Side-chain swaps in a minibinder against a helix-turn-helix protein

The target is a helix-turn-helix protein from Hyphomicrobiales, possibly one domain of a longer chain.

Target sequence: MAISPSQCRAARALIEWSEERLAKAARVSDRTIIDFERGSKVPPSASLEAIEKALLAAGVEMISEDNAGPGVRLKQGGNEEQAGASMERGGRSSRAGERIR

The starting design, an 85-residue minibinder: SRHHLSAQEEAEEDLERLIIDIIVKELARRALARANAPSEEAFEEYYYYNADEYSRYLWDRIDYYRERGLSVAETIRLVVAEALA

This is the structural model for those sequences.
Amino acid sequence: MAISPSQCRAARALIEWSEERLAKAARVSDRTIIDFERGSKVPPSASLEAIEKALLAAGVEMISEDNAGPGVRLKQGGNEEQAGASMERGGRSSRAGERIR
Amino acid sequence: SRHHLSAQEEAEEDLERLIIDIIVKELARRALARANAPSEEAFEEYYYYNADEYSRYLWDRIDYYRERGLSVAETIRLVVAEALA
């Protein structure tokens, strides 16, 4: 399952990484990231896997195209730099009641 | 984990990456010279599809020396010598 250029750009934005920082983490050349994200070249599959692994290790999951289309999100319990935490915590969910609930 | 690098660690990482890029480009040029295919387009295509394998090897060598306590300067010297000998 291969990461797309737009997923890669979005993932870097979520964790505030430059193209250089991602290239270092994935152990690929800067050119690999730059040309991949521009959509001008498709890197070898090993390079795509390395990019995905680096982003996952940094706390980003790729969301597959099953029902909601492709995307990215921070891992559950991953980096807590604020990003998803407050949105996930809201749920006192409706309960039976009212509440009382 | 590298989420918080000091300014010195960041500069060292930048230098390591620069040196890797230089080595990989030289190895690509040598490979194309042996194949008698020295055009800019041939270089760019070869580099794009082969650079990451070379880079992965060189990072493993850098990690090997740095984990054993060598300085960035000594590590770079050894890795350059090994790769371009």

The site runs roughly from Glu20 to Ser47 of the target, across helices and loops rich in charged side chains. At the start, the binder's first helix lies against target Glu20 and Lys24, while its second meets the stretch from Arg27 to Asp35 and the loop from Lys41 to Pro44. All structures and outcomes here are computational predictions, judged at the interface, and none is measured. Each step makes one or more swaps in the running best, the highest-ranked binder so far.

Step 1. H3R+V80A changes binder His3, a loop residue that grazes target Arg21, and Val80, which sits in the third helix with no steady target contact. The pair ranks higher than the start and becomes the running best. The pose shifts, Arg3 only brushes target Gly97, and Ala80 stays out of the interface. These contacts do not explain the gain, and neither swap can be credited alone.

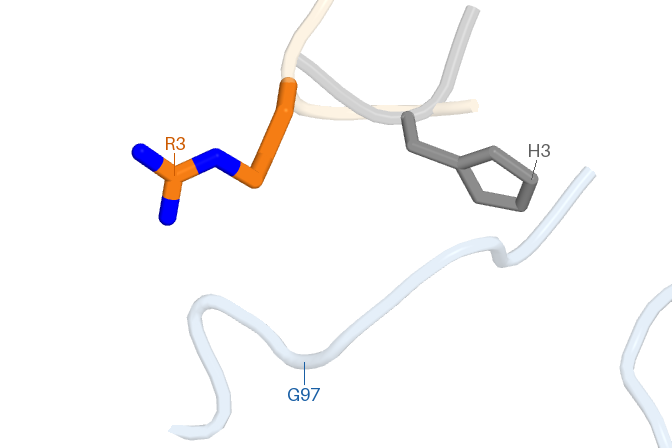
H3R near target Gly97, with the old side chain in gray, the new one in orange and the target in blue. Each close-up shows one of several predicted models, with close polar atoms joined by dashes; the discussion ignores those that don't recur across predictions.

Step 2. N50Y replaces binder Asn50, a second-helix residue with no lasting target contact. The variant scores far below the running best and is dropped. It cannot be placed reliably on the target. The bulky ring may disturb the helix's packing, but no contacts are available to show this.

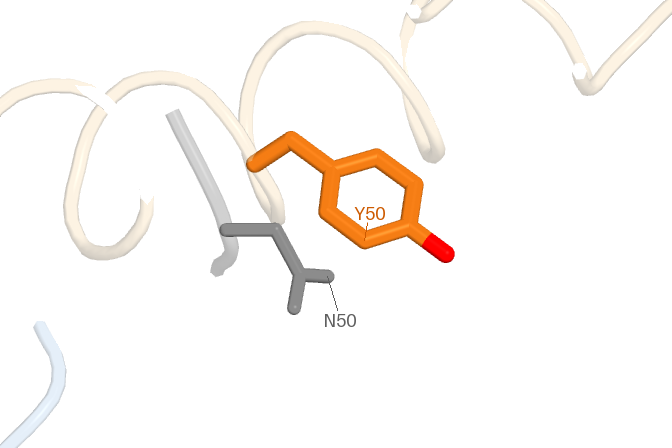
N50Y, with no target residue close enough to draw.

Step 3. R17Y alters the first helix, where binder Arg17 now rests on target Ala23 and Lys24, hydrogen-bonds to the backbone of Ala23 and Val28, and forms a salt bridge with Asp30. The swap is predicted to stabilize the complex and is kept. In a shifted pose, Tyr17 lies against target Ala23, Lys24 and Val28 and bonds to the Val28 backbone, while binder Tyr47 gains contact with target Ser29. A rigid ring with a hydrogen-bonding tip seems to suit this patch well enough to outweigh the lost salt bridge.

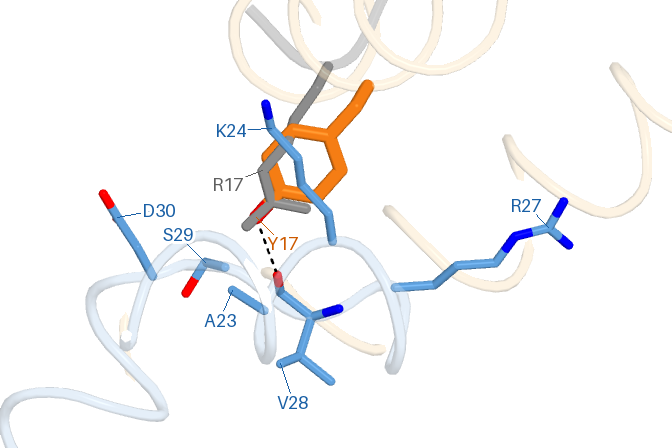
R17Y among target Ala23, Lys24, Val28 and Asp30.

Step 4. E13L replaces binder Glu13, which by now has no steady target partner from its place in the first helix. This design scores above the running best and takes over. Leu13 settles against target Lys24 as the pose moves. Binder Arg3 gains contact with target Ile15, although binder Tyr48 loses a hydrogen bond to the target's Thr32 backbone. Leucine probably benefits from the long hydrocarbon stem of the lysine.

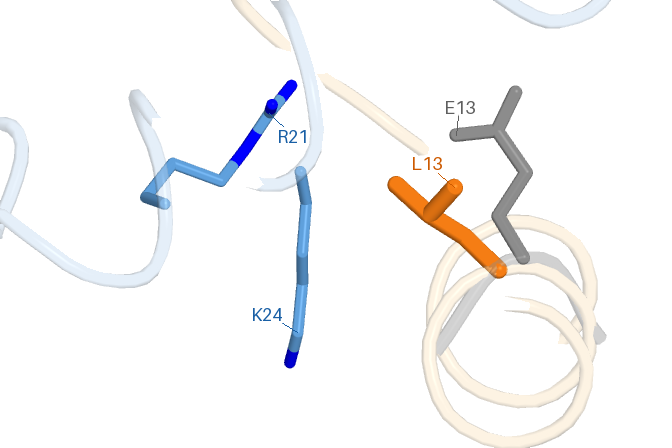
E13L beside target Arg21 and Lys24.

Step 5. L5N puts a polar amide in place of binder Leu5, a loop residue leaning on target Arg21. It ranks lower, so leucine stays. Asn5 makes no steady contact, and the altered pose separates binder Arg3 from target Ile15 and binder Leu13 from target Lys24. Leu5 may anchor the loop and so support those other contacts.

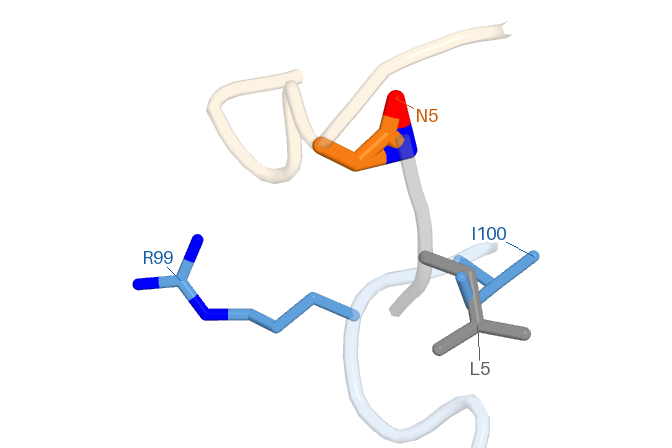
L5N with target Arg99 and Ile100.

Step 6. L13I+E44Q changes binder Leu13, which rests on target Lys24, and Glu44, a second-helix residue currently without a steady contact. The pair falls far below the running best and is discarded. The binder shifts, Ile13 scarcely reaches target Lys24, and Gln44 hydrogen-bonds to target Arg31. Isoleucine branches closer to the backbone and may fit less well, though either swap could be responsible.

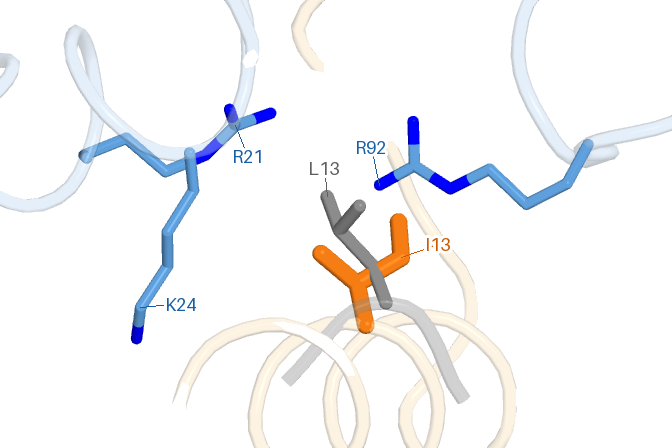
L13I with target Arg21, Lys24 and Arg92.

Step 7. R3P+R66W removes two binder arginines. Arg3 touches target Ile15, Trp17 and Asn79, with hydrogen bonds to the latter two, while Arg66 in the second helix lies against the like-charged target Arg89. The swaps are predicted to destabilize the complex greatly, and neither is kept. In the new pose Pro3 has no steady partner, Trp66 meets target Arg95 and Arg99, and binder Leu13 meets target Arg92. Losing the loop's contacts is a plausible cause, but the two effects cannot be separated.

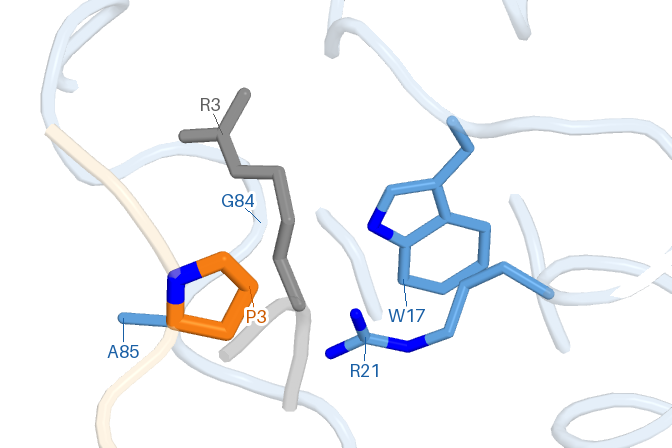
R3P with target Trp17, Arg21, Gly84 and Ala85.

Step 8. K25F+S55F replaces binder Lys25, a first-helix residue with no regular target contact, and Ser55, which hydrogen-bonds from the second helix to the backbone of target Arg27. The result ranks higher, and both swaps carry forward. The pose adjusts, with Phe55 spread across target Arg27, Val28 and Ser29 and Phe25 still out of contact. Covering this target loop may be worth more than one hydrogen bond, although a contribution from Phe25 cannot be excluded.

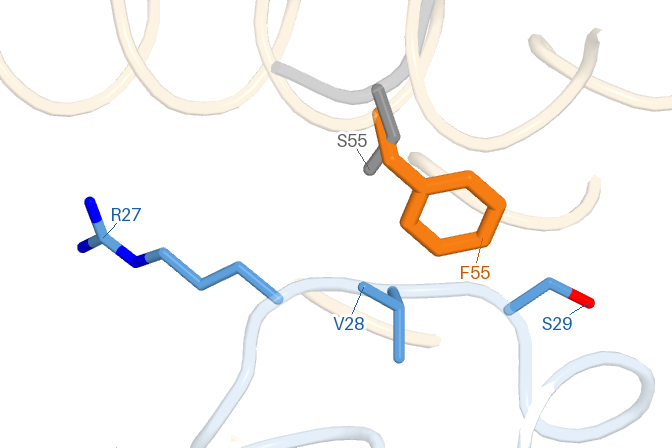
S55F beside target Arg27, Val28 and Ser29.

Step 9. Y48D changes binder Tyr48 in the second helix, which contacts target Arg31, Thr32, Asp35, Lys41 and Pro43 and again bonds to the Thr32 backbone. The variant scores below the running best and is set aside. Asp48 forms salt bridges with target Arg31 and Lys41 but sits near the negative Asp35, and the shifted pose takes binder Tyr49 off target Pro44. The new charge pairs apparently cannot replace the ring's broad fit.

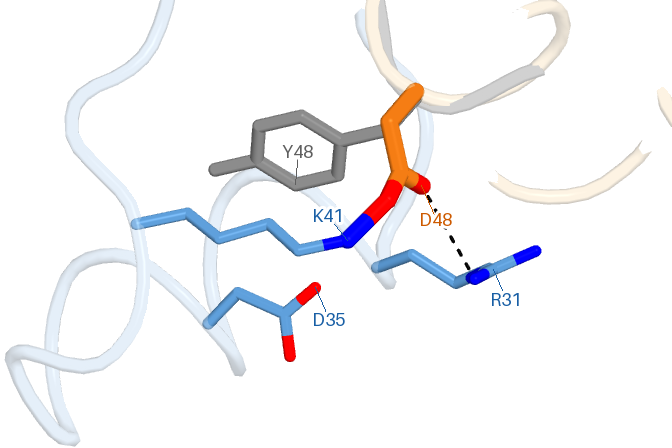
Y48D with target Arg31, Asp35 and Lys41.

Step 10. Y17Q replaces binder Tyr17, now resting on target Ala23 and Lys24 and bonding to the backbone of Val28 and Asp30. It ranks far lower, and tyrosine remains. Gln17 keeps only the Lys24 contact. As the pose changes, binder Asp60 gains a salt bridge with target Arg27, but binder Phe55 leaves that arginine and binder Arg2 leaves target Ala57. Glutamine probably lacks the reach and flat surface to hold the same arrangement.

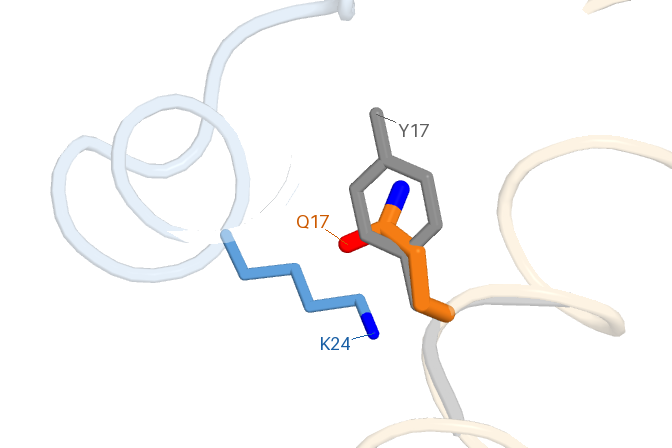
Y17Q next to target Lys24.

Step 11. D52Y+F55M alters two second-helix residues. Binder Asp52 touches target Val28 and hydrogen-bonds to Thr32, Ser47 and the Ser29 backbone, while binder Phe55 covers target Arg27 through Ser29. Scoring far below the running best, the pair is dropped. No dependable pose emerges. A large tyrosine is unlikely to reproduce the compact hydrogen-bond network of aspartate, though the methionine may also matter.

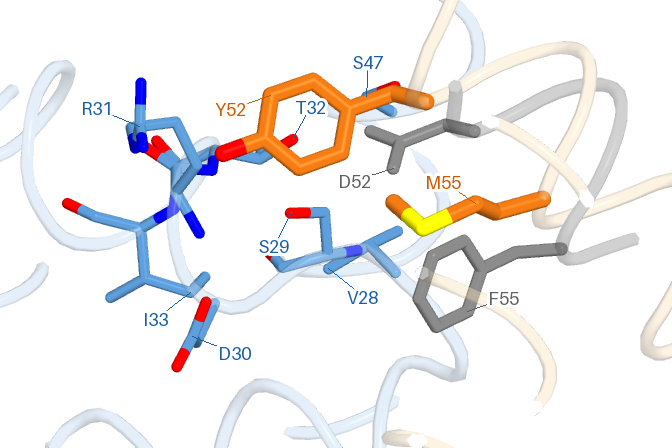
D52Y+F55M overlaid on the earlier pose, with target Val28 through Ile33 and Ser47.

Step 12. E44M+Y48F changes binder Glu44, which skims target Arg31 and Lys41, and removes the hydroxyl from Tyr48, which lies between the target's Arg31 helix and Lys41 loop and bonds to the Thr32 backbone. A large destabilization is predicted, so the running best stands. Met44 has no steady contact, and Phe48 touches only target Arg31. In the shifted pose, binder Tyr49 gains target Lys41 and a bond to the Val42 backbone, while binder Phe55 loses target Arg27. The hydroxyl may hold the ring in place, but this pair does not isolate its role.

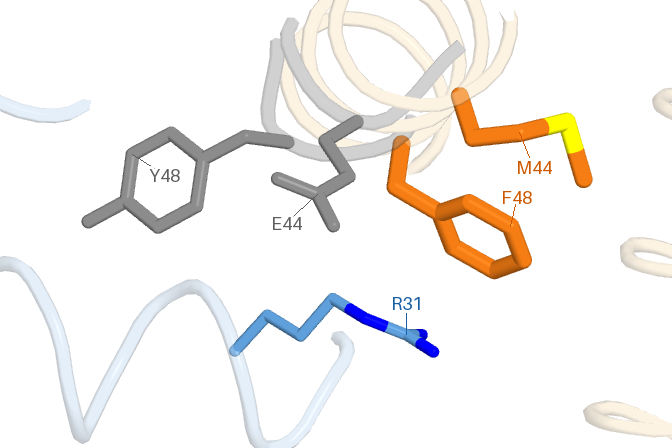
E44M+Y48F with target Arg31.

Step 13. R3K+Y17D replaces binder Arg3, now touching target Ile15 and bonding to the Ala58 backbone, and Tyr17, with its ring on target Ala23 and Lys24. The design ranks far lower and is not kept. Its position on the target is too uncertain to read contacts from, so this step alone cannot say which swap does the damage.

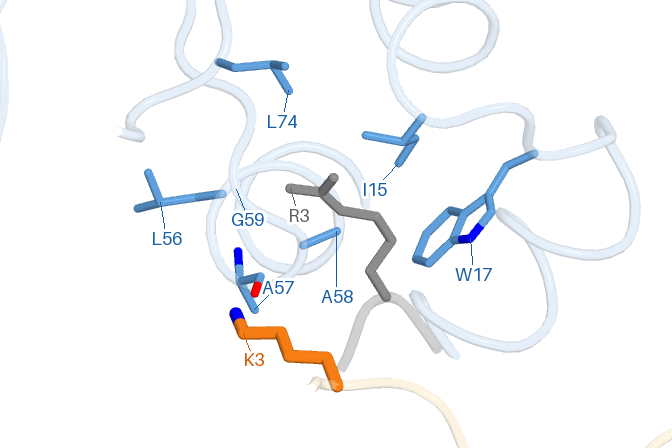
R3K overlaid on the earlier pose, near target Ile15, Trp17, Ala57 and Ala58.

Step 14. Y48L puts leucine where binder Tyr48 meets target Arg31, Thr32, Asp35, Lys41 and Pro43. This swap scores far below the running best and is discarded. Leu48 retains only Arg31, the pose moves, and binder Tyr49 loses target Pro44. Hydrophobic character alone appears insufficient in this largely polar patch, where tyrosine offers both reach and a hydrogen bond.

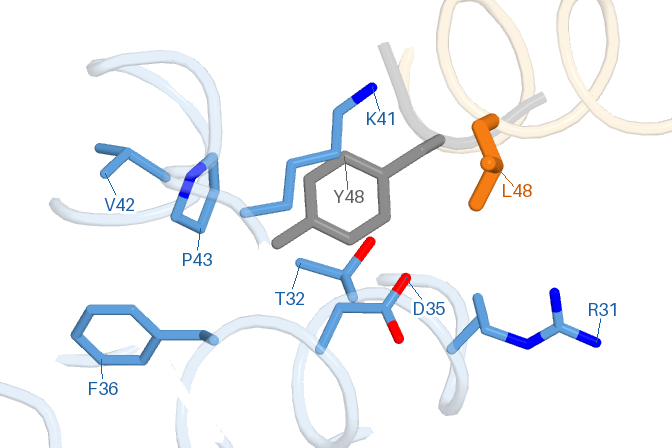
Y48L among target Arg31, Thr32, Asp35, Lys41 and Pro43.

Step 15. Y17D on its own replaces binder Tyr17, the partner of target Ala23, Lys24 and the backbone of Val28 and Asp30. It is predicted to destabilize the complex severely and is dropped. No trustworthy pose is found. Aspartate is short, cannot donate tyrosine's hydrogen bond when charged, and may be repelled by target Asp30. This swap could by itself account for step 13, leaving the effect of R3K unknown.

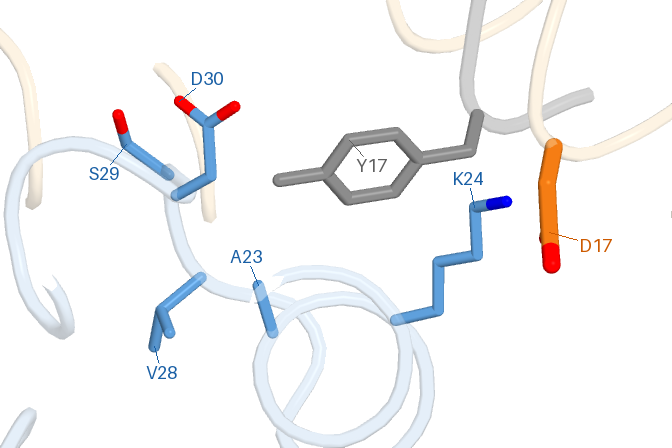
Y17D overlaid on the earlier pose, with target Ala23, Lys24, Val28, Ser29 and Asp30.

Step 16. Y17K+F55Y changes two binder rings, Tyr17 on target Ala23 and Lys24, and Phe55 on target Arg27 through Ser29. The pair ranks lower, leaving the running best unchanged. Lys17 touches target Glu20 and Lys24 and forms a salt bridge with Asp30, while Tyr55 covers only target Val28 and Ser29. Binder Asp14 and Asp21 now lie near the like-charged target Glu20 and Asp30, respectively. Repulsion, lost backbone bonds and reduced loop coverage may together outweigh the salt bridge.

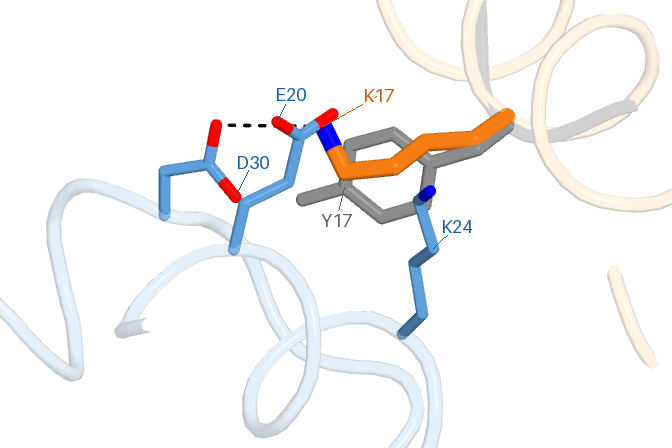
Y17K with target Glu20, Lys24 and Asp30.

The best design overall comes from step 8 and carries H3R+E13L+R17Y+K25F+S55F+V80A. It ranks far higher than the start, and its interface is predicted with confidence.

Final sequence: SRRHLSAQEEAELDLEYLIIDIIVFELARRALARANAPSEEAFEEYYYYNADEYFRYLWDRIDYYRERGLSVAETIRLVAAEALA

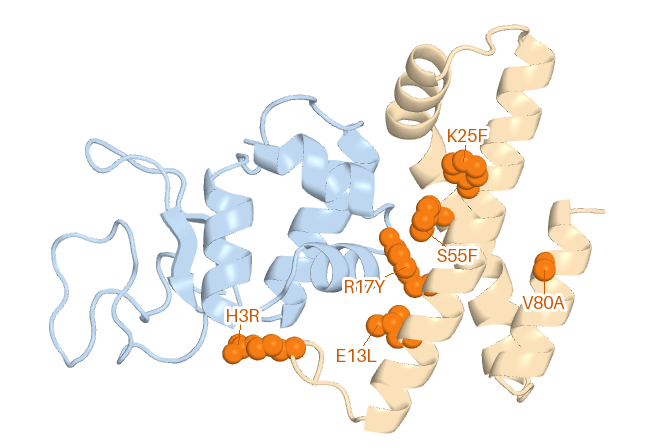
The whole final complex, with the target in pale blue, the binder in pale orange and side chains that differ from the start as orange spheres.

Although the site is rich in charges, the predictions favor side chains that lie against it and hydrogen-bond to its backbone. The clearest cases are the tyrosines at binder positions 17 and 48, the first covering target Ala23 and Lys24 and the second spanning the Arg31 helix and Lys41 loop. Every design with another residue at either position ranks lower than its tyrosine counterpart, even when salt bridges form. Leucines are favored at binder positions 5 and 13, against target Arg21 and Lys24.

With less certainty, because the evidence comes from paired swaps, the predictions favor a compact hydrogen-bond acceptor at binder position 52 (aspartate), a flat ring at 55 (phenylalanine) and arginine at 3. Binder Trp59 and Asp63 also engage target Arg27 but are untested. The predictions argue against shorter side chains at 17 or 48, especially an acid at 17, against tyrosine at 50, and against swaps that loosen the binder's N-terminal loop from the target.